Substitutions in a minibinder against cyclic pyranopterin monophosphate synthase

The target is bacterial cyclic pyranopterin monophosphate synthase.

Target sequence: MNDTDRKPTRMVDVGEKDITFRRAVASGSIRVGRTVRKAIDAGKIPKGNVLEVARVAGIMAAKQTAALLPLCHPLPIEAVSLHLETDDETVRVHAEVRTHARTGVEMEALVAVSVACLTVYDLCKSLPEGQSAVIETIRLKEKSGGAGGHFVFPGSSGKGDGPCDSRS

Starting binder sequence: SNNNIYISEKDLQELMKKAEEMRKEVEKLVKNGEKLSEKEIEEIEKMFAKFLKFLIKVLERALEEAEKQNS

Here is the predicted structure of the unmutated complex.
């Protein structure tokens, strides 16, 4: 192990914080193309129900993340809500995590949407048309609780949610 | 407009390689969860945890980069 594996010094100090209500919201999107999106909606993806598998994976991931960050979350996650929907060429993912903890749950929310998007990708690549799927965004939308209070991250209008406009 | 979390192309490709095995394990839970033994569930969770440790490192790096851009 080298310098990149060293534990950040400030993480050991979180043990003095009060346990307070914590909430985080994250979103993600994966462009699968219209043919694949229609197959998802019709339940015709060979490996099964894409949205249900992705939802279970994302919820499971959020809950396991708390166990993998032991200095931050000694108590179980209290609620994970994960919603997936489709439009045009895209699967959109929205995760909300709530608990009482000494630190925020933004990592848990980000993990939930990331795992859901990766699961959609992997299932959709079973079709030739799905092999071009692209995870476009993973974004922290809101966090609240603790010393920071309520915060909504800017740039959630939808115009800037896709790939960077300067993409070649 | 660029509050997106950036994951490097190298890390994203590694995540995509690992995702197939992770998805297969989740499918076992979705299709047969109440019929799986405790030992089978533990193995699913163990495989999932390995994937998550890598993903958490990737996301921690991406969050640090996003914080620098918002300073």
């Amino acid at each position: 192990m080298n310098d990149t594996d060293r534990k950040p010094t400030r993480m050991v100090d979180v043990g003095e914080k009060d346990i307070t209500f914590r909430r985080a919201v994250a979103s993600g999107s994966i462009r699968v193309g219209r043919t694949v999106r229609k197959a998802i909606d019709a339940g015709k993806i060979p490996k099964g129900n894409v949205l249900e598998v992705a939802r279970v994976a994302g919820i499971m991931a959020a809950k396991q993340t708390a166990a993998l960050l032991p200095l931050c979350h000694p108590l179980p996650i209290e609620a994970v809500s994960l919603h997936l929907e489709t439009d045009d060429e895209t699967v959109r993912v929205h995760a909300e995590v709530r608990t009482h903890a000494r630190t925020g749950v933004e990592m848990e929310a980000l993990v939930a949407v990331s795992v859901a998007c990766l699961t959609v990708y992997d299932l959709c690549k079973s079709l030739p048309e799905g092999q071009s799927a692209v995870i476009e965004t993973i974004r922290l939308k809101e966090k609240s609780g603790g010393a920071g209070g309520h915060f909504v991250f800017p740039g959630s209008s939808g115009k800037g949610d896709g790939p960077c406009d300067s993409r070649s | 407009s660029n509050n997106n979390i950036y994951i490097s192309e190298k890390d994203l490709q590694e995540l995509m390689k690992k995702a197939e095995e992770m998805r297969k394990e989740v499918e076992k839970l979705v299709k047969n969860g109440e019929k799986l033994s405790e030992k089978e569930i533990e193995e699913i969770e163990k495989m999932f945890a390995k994937f998550l440790k890598f993903l958490i490192k990737v996301l921690e790096r991406a969050l640090e980069e996003a914080e620098k851009q918002n300073s």

All structures and effects described here are computed, and none rests on a binding measurement.

The first mutant, N3L + M16Q + V30Y + L52T, underperforms the starting design in silico. In that design, the initial parent, binder Asn3 hydrogen-bonds to the backbone of target Pro154, while Met16 rests on target Tyr121, Val30 on Glu52, Val53 and Val56, and Leu52 on Ala61, Gln64 and Leu68. The mutant cannot be placed reliably. Making two hydrophobic contact residues polar may be costly, but the four effects cannot be separated.

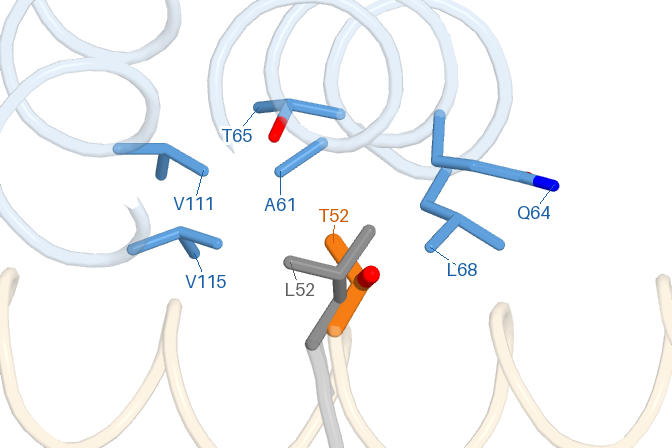
L52T near target Ala61, Gln64 and Leu68, with the old side chain in gray, the new one in orange and target residues in blue. Each close-up shows one of several predicted models, with close polar atoms joined by dashes; the text goes by what most predictions agree on, which may be fewer bonds.

Predicted binding is also weaker for N3A + R23K + I44M + L52F, which has no dependable pose. The parent's Arg23 forms a salt bridge with target Asp122, and its Ile44 only grazes target Met60. Lysine keeps the charge at position 23, whereas phenylalanine puts a rigid ring in place of Leu52 and might crowd the target helix.

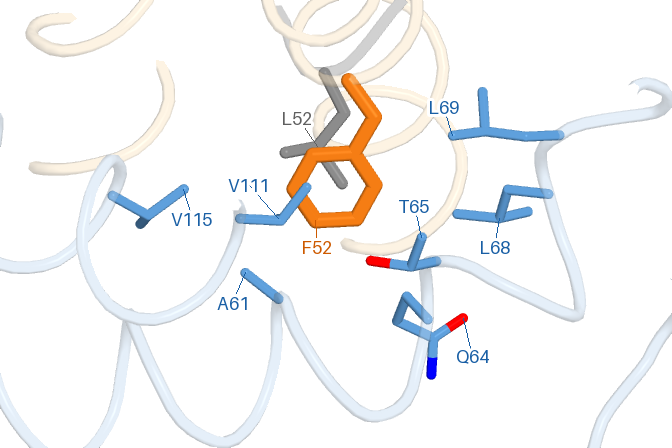
L52F beside target Ala61, Gln64, Thr65 and Leu68.

I5Q leaves predicted binding about the same. Ile5, in the binder's short strand, lies against target Leu110 and pairs with target Ile138 through a backbone hydrogen bond. Glutamine could retain a main-chain bond, but its modelled pose is too uncertain to tell. The parent is kept.

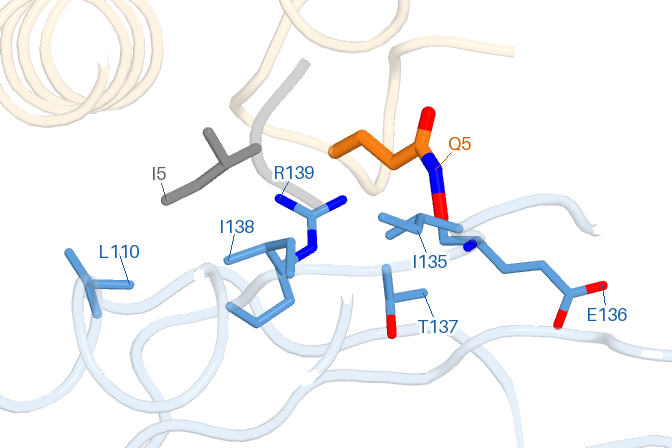
I5Q with target Leu110, Ile138 and Arg139.

For N3Y + N4W + V26I, the predicted effect is negative. The substitutions replace the binder asparagines that hydrogen-bond to target Pro154 and Arg139, and enlarge Val26, which sits against target Val53, Val56 and Ala57. Lost polar contacts or added bulk could be responsible, and no trustworthy complex emerges to distinguish them.

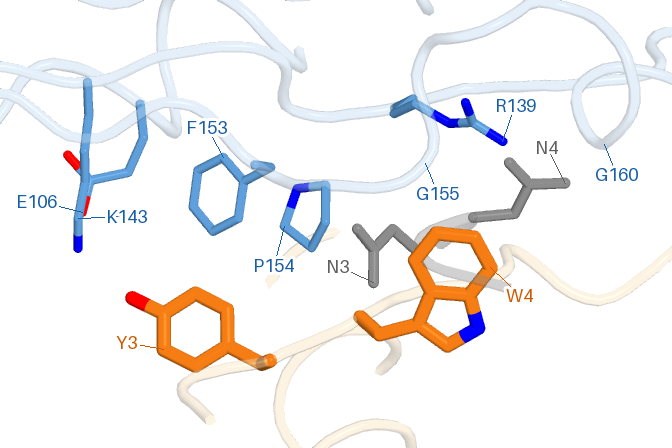
N3Y + N4W laid onto the parent's pose, near target Arg139 and Pro154.

I7F + E27N + E60L likewise underperforms in silico. In the parent, Glu27 contacts target Val53, while Ile7 only brushes target Ile138 and Glu60 skims Leu69 and Met107. The mutant's position on the target is unresolved, and these modest contacts do not explain the decline.

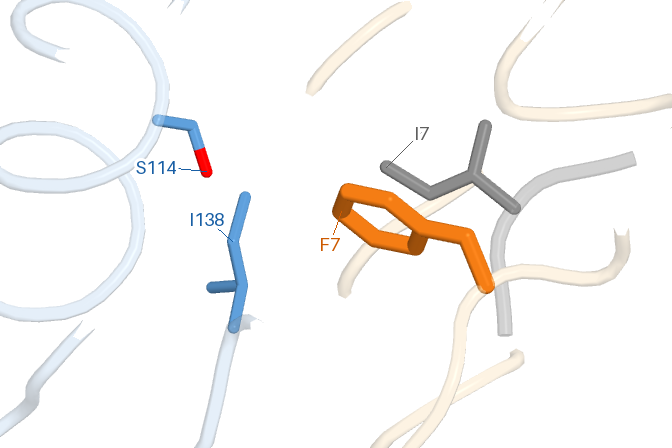
I7F near target Ser114 and Ile138.

L52A on its own weakens predicted binding and leaves no reliable pose. Alanine is probably too short to cover target Ala61, Gln64 and Leu68 as leucine does. This isolates a contribution from Leu52 in the binder's second helix, and suggests that its replacement may also have hurt the earlier threonine and phenylalanine mutants.

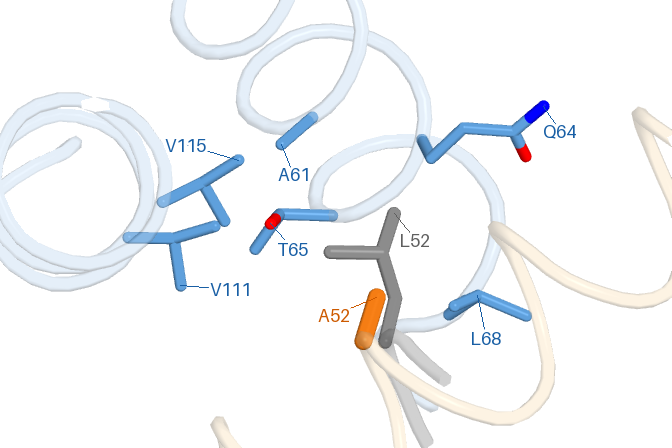
L52A facing target Ala61, Gln64 and Leu68.

R23F outperforms the parent in silico and takes its place. Arg23, in the binder's first helix, paired with target Asp122 but also lay close to the positive target Lys47. Phe23 gives up the salt bridge yet still rests against Asp122, and binder Glu27 now pairs with Lys47. Binder Met22 loses its contact with target Val115, and Val26 those with Val53 and Val56. Relief of charge repulsion, together with the ring's broad packing surface, plausibly outweighs these losses.

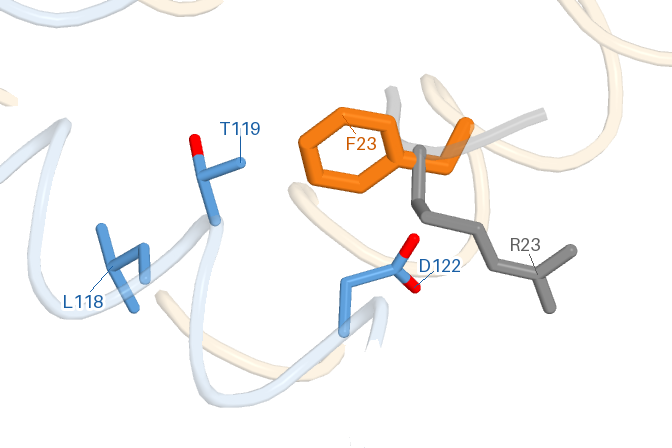
R23F near target Leu118, Thr119 and Asp122, with the old binder laid onto the new pose.

With N3Y + I5L + Y6E + A49K, predicted binding is stronger, and all four substitutions are carried forward. The binder strand shifts register: Leu5 forms a backbone hydrogen bond with target Leu140 and leans on Leu140 and Phe153, while Ile7 takes over the pairing with target Ile138. Glu6 adds a salt bridge to target Arg139, which Tyr6 did not steadily contact. Tyr3 only grazes the target, and Lys49 makes no lasting contact. Binder Leu12 gains target Ile135, although Leu15 loses Leu118. The rearranged strand may account for the gain, but no single substitution can be credited.

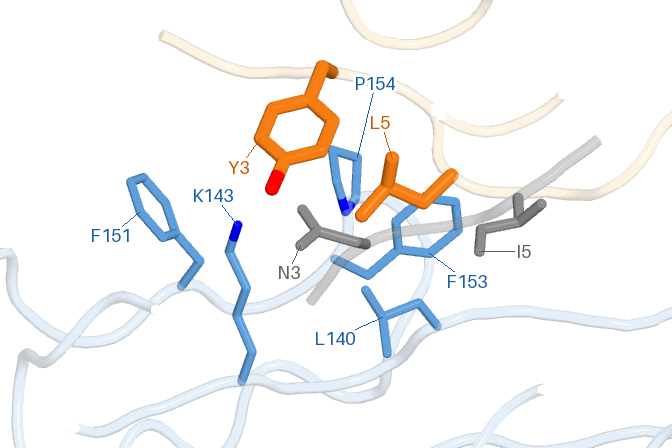
I5L + N3Y near target Leu140, Lys143, Phe153 and Pro154, with the old binder laid onto the new pose.

The predicted effect of K18Y + A19I is positive, making this the new parent. Binder position 18 stays clear of the target before and after. Ala19 touched target Leu118, and the larger Ile19 reaches Asp122 as well, which suggests better filling between the helices. The strand also moves back: Tyr3 now pairs with the backbone of target Leu140, Leu5 settles on target Leu110, and Glu6 loses its salt bridge. The benefit therefore need not be local.

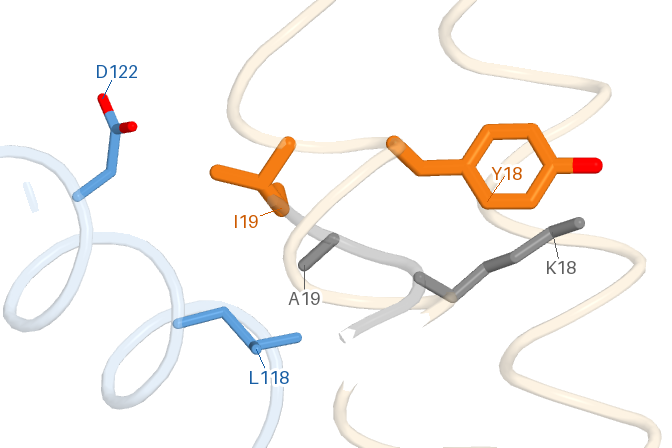
A19I + K18Y with target Leu118 and Asp122.

L5E + F51W + E60Y + E67H underperforms by a wide margin in silico and yields no credible pose. In the parent, Leu5 covers target Leu110 and Ile138, Phe51 covers Val115 and Leu118, Glu60 lies against Met107, and Glu67 is just within reach of Lys143. A carboxylate on a hydrophobic patch is a likely liability, as is the bulkier tryptophan, though neither is tested alone.

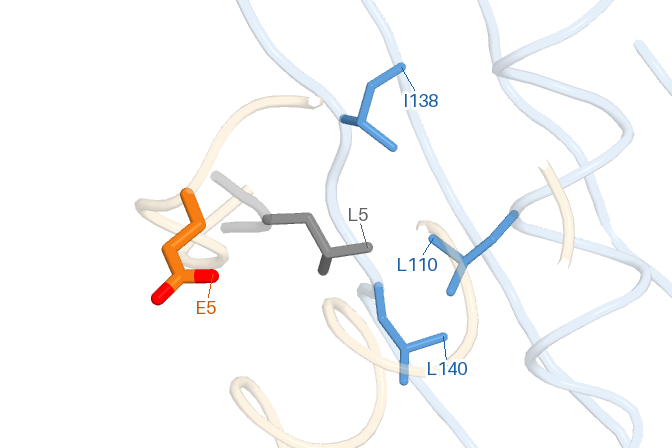
L5E laid onto the parent's pose, beside target Leu110, Ile138 and Leu140.

Predicted binding is weaker with Y3F, which removes only a hydroxyl group. Phe3 keeps both the backbone hydrogen bond and the packing with target Leu140. Elsewhere, binder Met16 gains target Ile135 and binder Lys49 loses target Leu68. The contacts offer no clear reason for the preference, and Tyr3 stays.

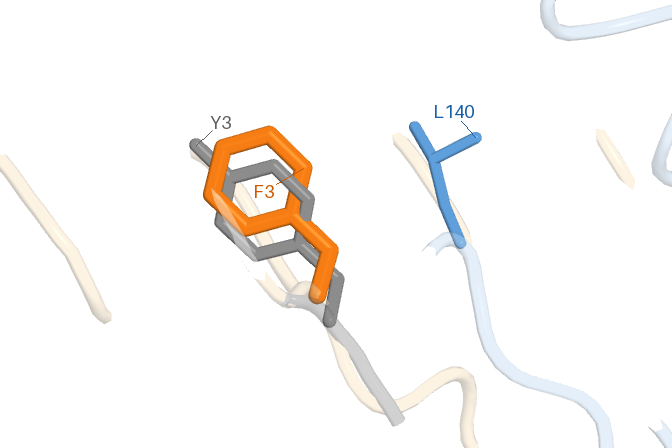
Y3F against target Leu140.

N2E + E14K + E20H outperforms the parent in silico and is retained. Where binder Asn2 merely rested against target Arg139, Glu2 forms salt bridges with both Arg139 and Lys141. Glu20 paired with target Lys125 but sat near the like-charged Asp122; His20 hydrogen-bonds to Asp122 and remains against Lys125. Binder position 14 has no steady contact either way, and Ile19 loses its contact with Asp122. Better charge matching at two sites is a reasonable explanation.

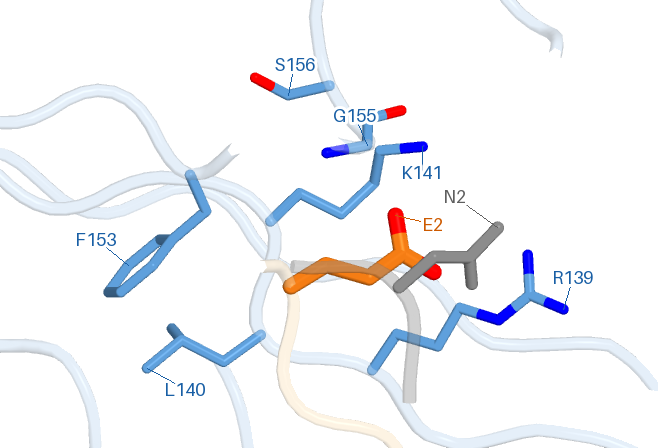
N2E near target Arg139 and Lys141.

For Y3E + L5F + F23T + K49R, the predicted effect is strongly negative. The pose shifts, Glu3 and Phe5 make no stable target contacts, and binder Glu2 and Asn4 let go of target Arg139. Thr23 touches target Leu123 instead of the Thr119 and Asp122 covered by phenylalanine, while Arg49 lies on target Leu68 as lysine did. New contacts along the binder's first helix apparently cannot make up for the disengaged strand.

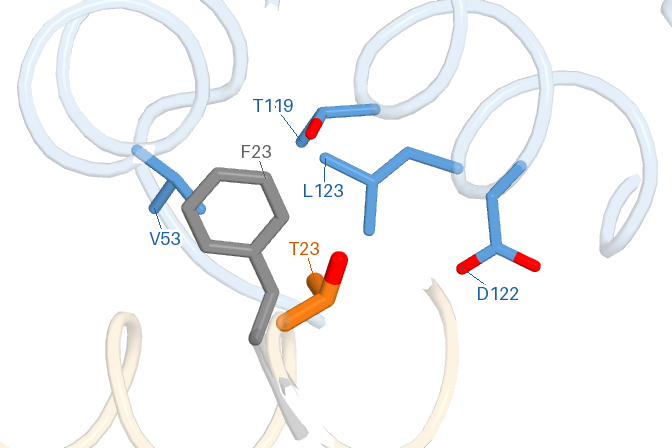
F23T near target Thr119, Asp122 and Leu123, with the old binder laid onto the new pose.

N4E + S8P + M16I gives stronger predicted binding and becomes the parent. Binder Glu4 turns the hydrogen bond from Asn4 to target Arg139 into a salt bridge, adding a second acid beside that arginine. Ile16 rests on target Tyr121 as methionine did. Position 8 remains off the interface, though proline may stiffen the loop after the binder strand. The salt bridge is the most visible change, but its share of the gain is unknown.

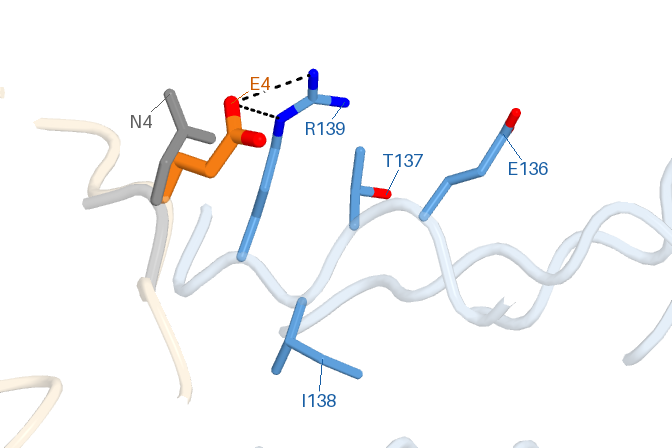
N4E with target Ile138 and Arg139.

Predicted binding is much weaker for F23I + F48M + L52M + L59N, and no convincing complex forms in the model. All four binder positions are hydrophobic contacts in the parent: Phe23 on target Thr119 and Asp122, Phe48 on Ala61 and Gln64, Leu52 on Gln64 and Leu68, and Leu59 on Met107, Leu110 and Val111. Asparagine seems especially ill suited to that last, nonpolar patch, although the loss of two rings may matter as much.

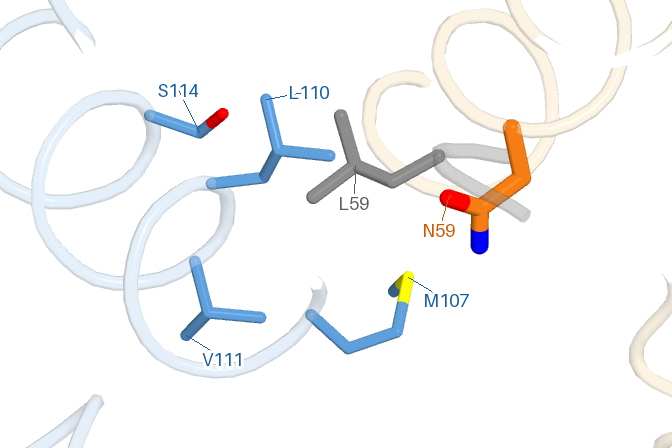
L59N among target Met107, Leu110, Val111 and Ser114.

E43K + E60M + E67K performs about as well as the parent in silico and is not adopted. Binder position 43 has no regular target contact, Met60 lies on target Met107 as glutamate did, and Lys67 forfeits the salt bridge to target Lys143. That pair seems dispensable, unless the other substitutions offset its loss.

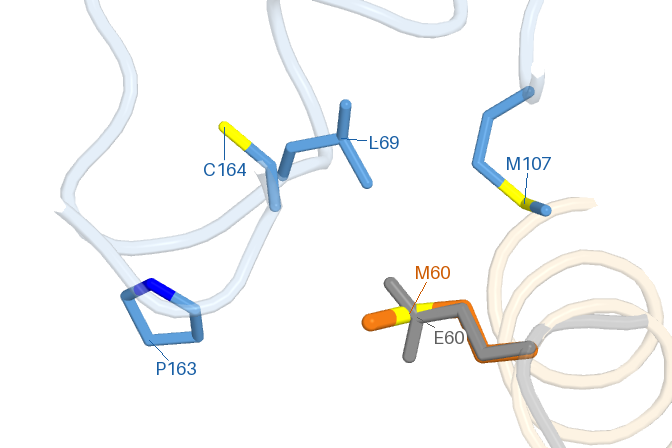
E60M near target Leu69 and Met107.

The predicted effect of E21D is neutral, and the parent stands. Neither acid at this position in the binder's first helix engages the target steadily, so shortening the side chain would be expected to matter little.

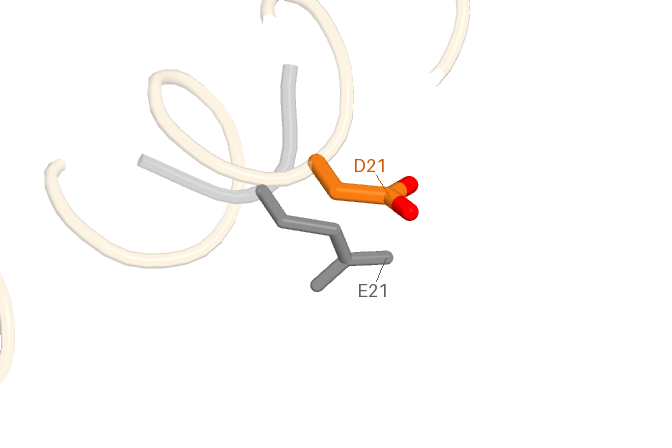
E21D, with no target residue close enough to be drawn.

The best design overall is the parent established by N4E + S8P + M16I. It far outperforms the starting design in silico, and its interface is predicted with confidence.

Final binder sequence: SEYELEIPEKDLQKLIKYIHEMFKEVEKLVKNGEKLSEKEIEEIEKMFKKFLKFLIKVLERALEEAEKQNS

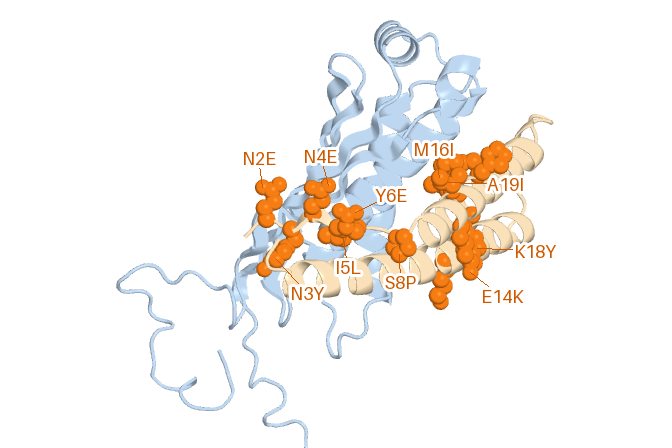
The final complex, with the target in pale blue, the binder in pale orange and side chains that differ from the start as orange spheres.

The predictions favor a binder that covers the target's helical face with hydrophobic side chains. On the second helix, Phe48, Leu52 and Ile56 span target Ala61, Gln64, Thr65 and Leu68, while Phe51, Leu55 and Leu59 cover the stretch from target Met107 to Leu118. Leucine is preferred at position 52, where every mutant carrying a replacement underperforms, though only alanine is tested alone. On the first helix, Leu15 and Ile19 meet target Leu118, Ile16 meets Tyr121, and position 23 does better with phenylalanine than with arginine. Nearby, the favored designs offer His20 as a hydrogen-bond partner for target Asp122, and Glu27 as a countercharge for target Lys47.

Along the target's strand, the predictions favor backbone pairing from binder Tyr3 to Leu140 and from Leu5 to Ile138, with glutamates at positions 2 and 4 facing target Arg139 and Lys141. Tyrosine is preferred to phenylalanine at position 3. On the evidence of combined substitutions, the changes to avoid are acids at positions 3 and 5, a ring at position 5, loss of the ring at position 23, and polar residues on the hydrophobic face. Binder positions 21, 43, 60 and 67 appear more tolerant.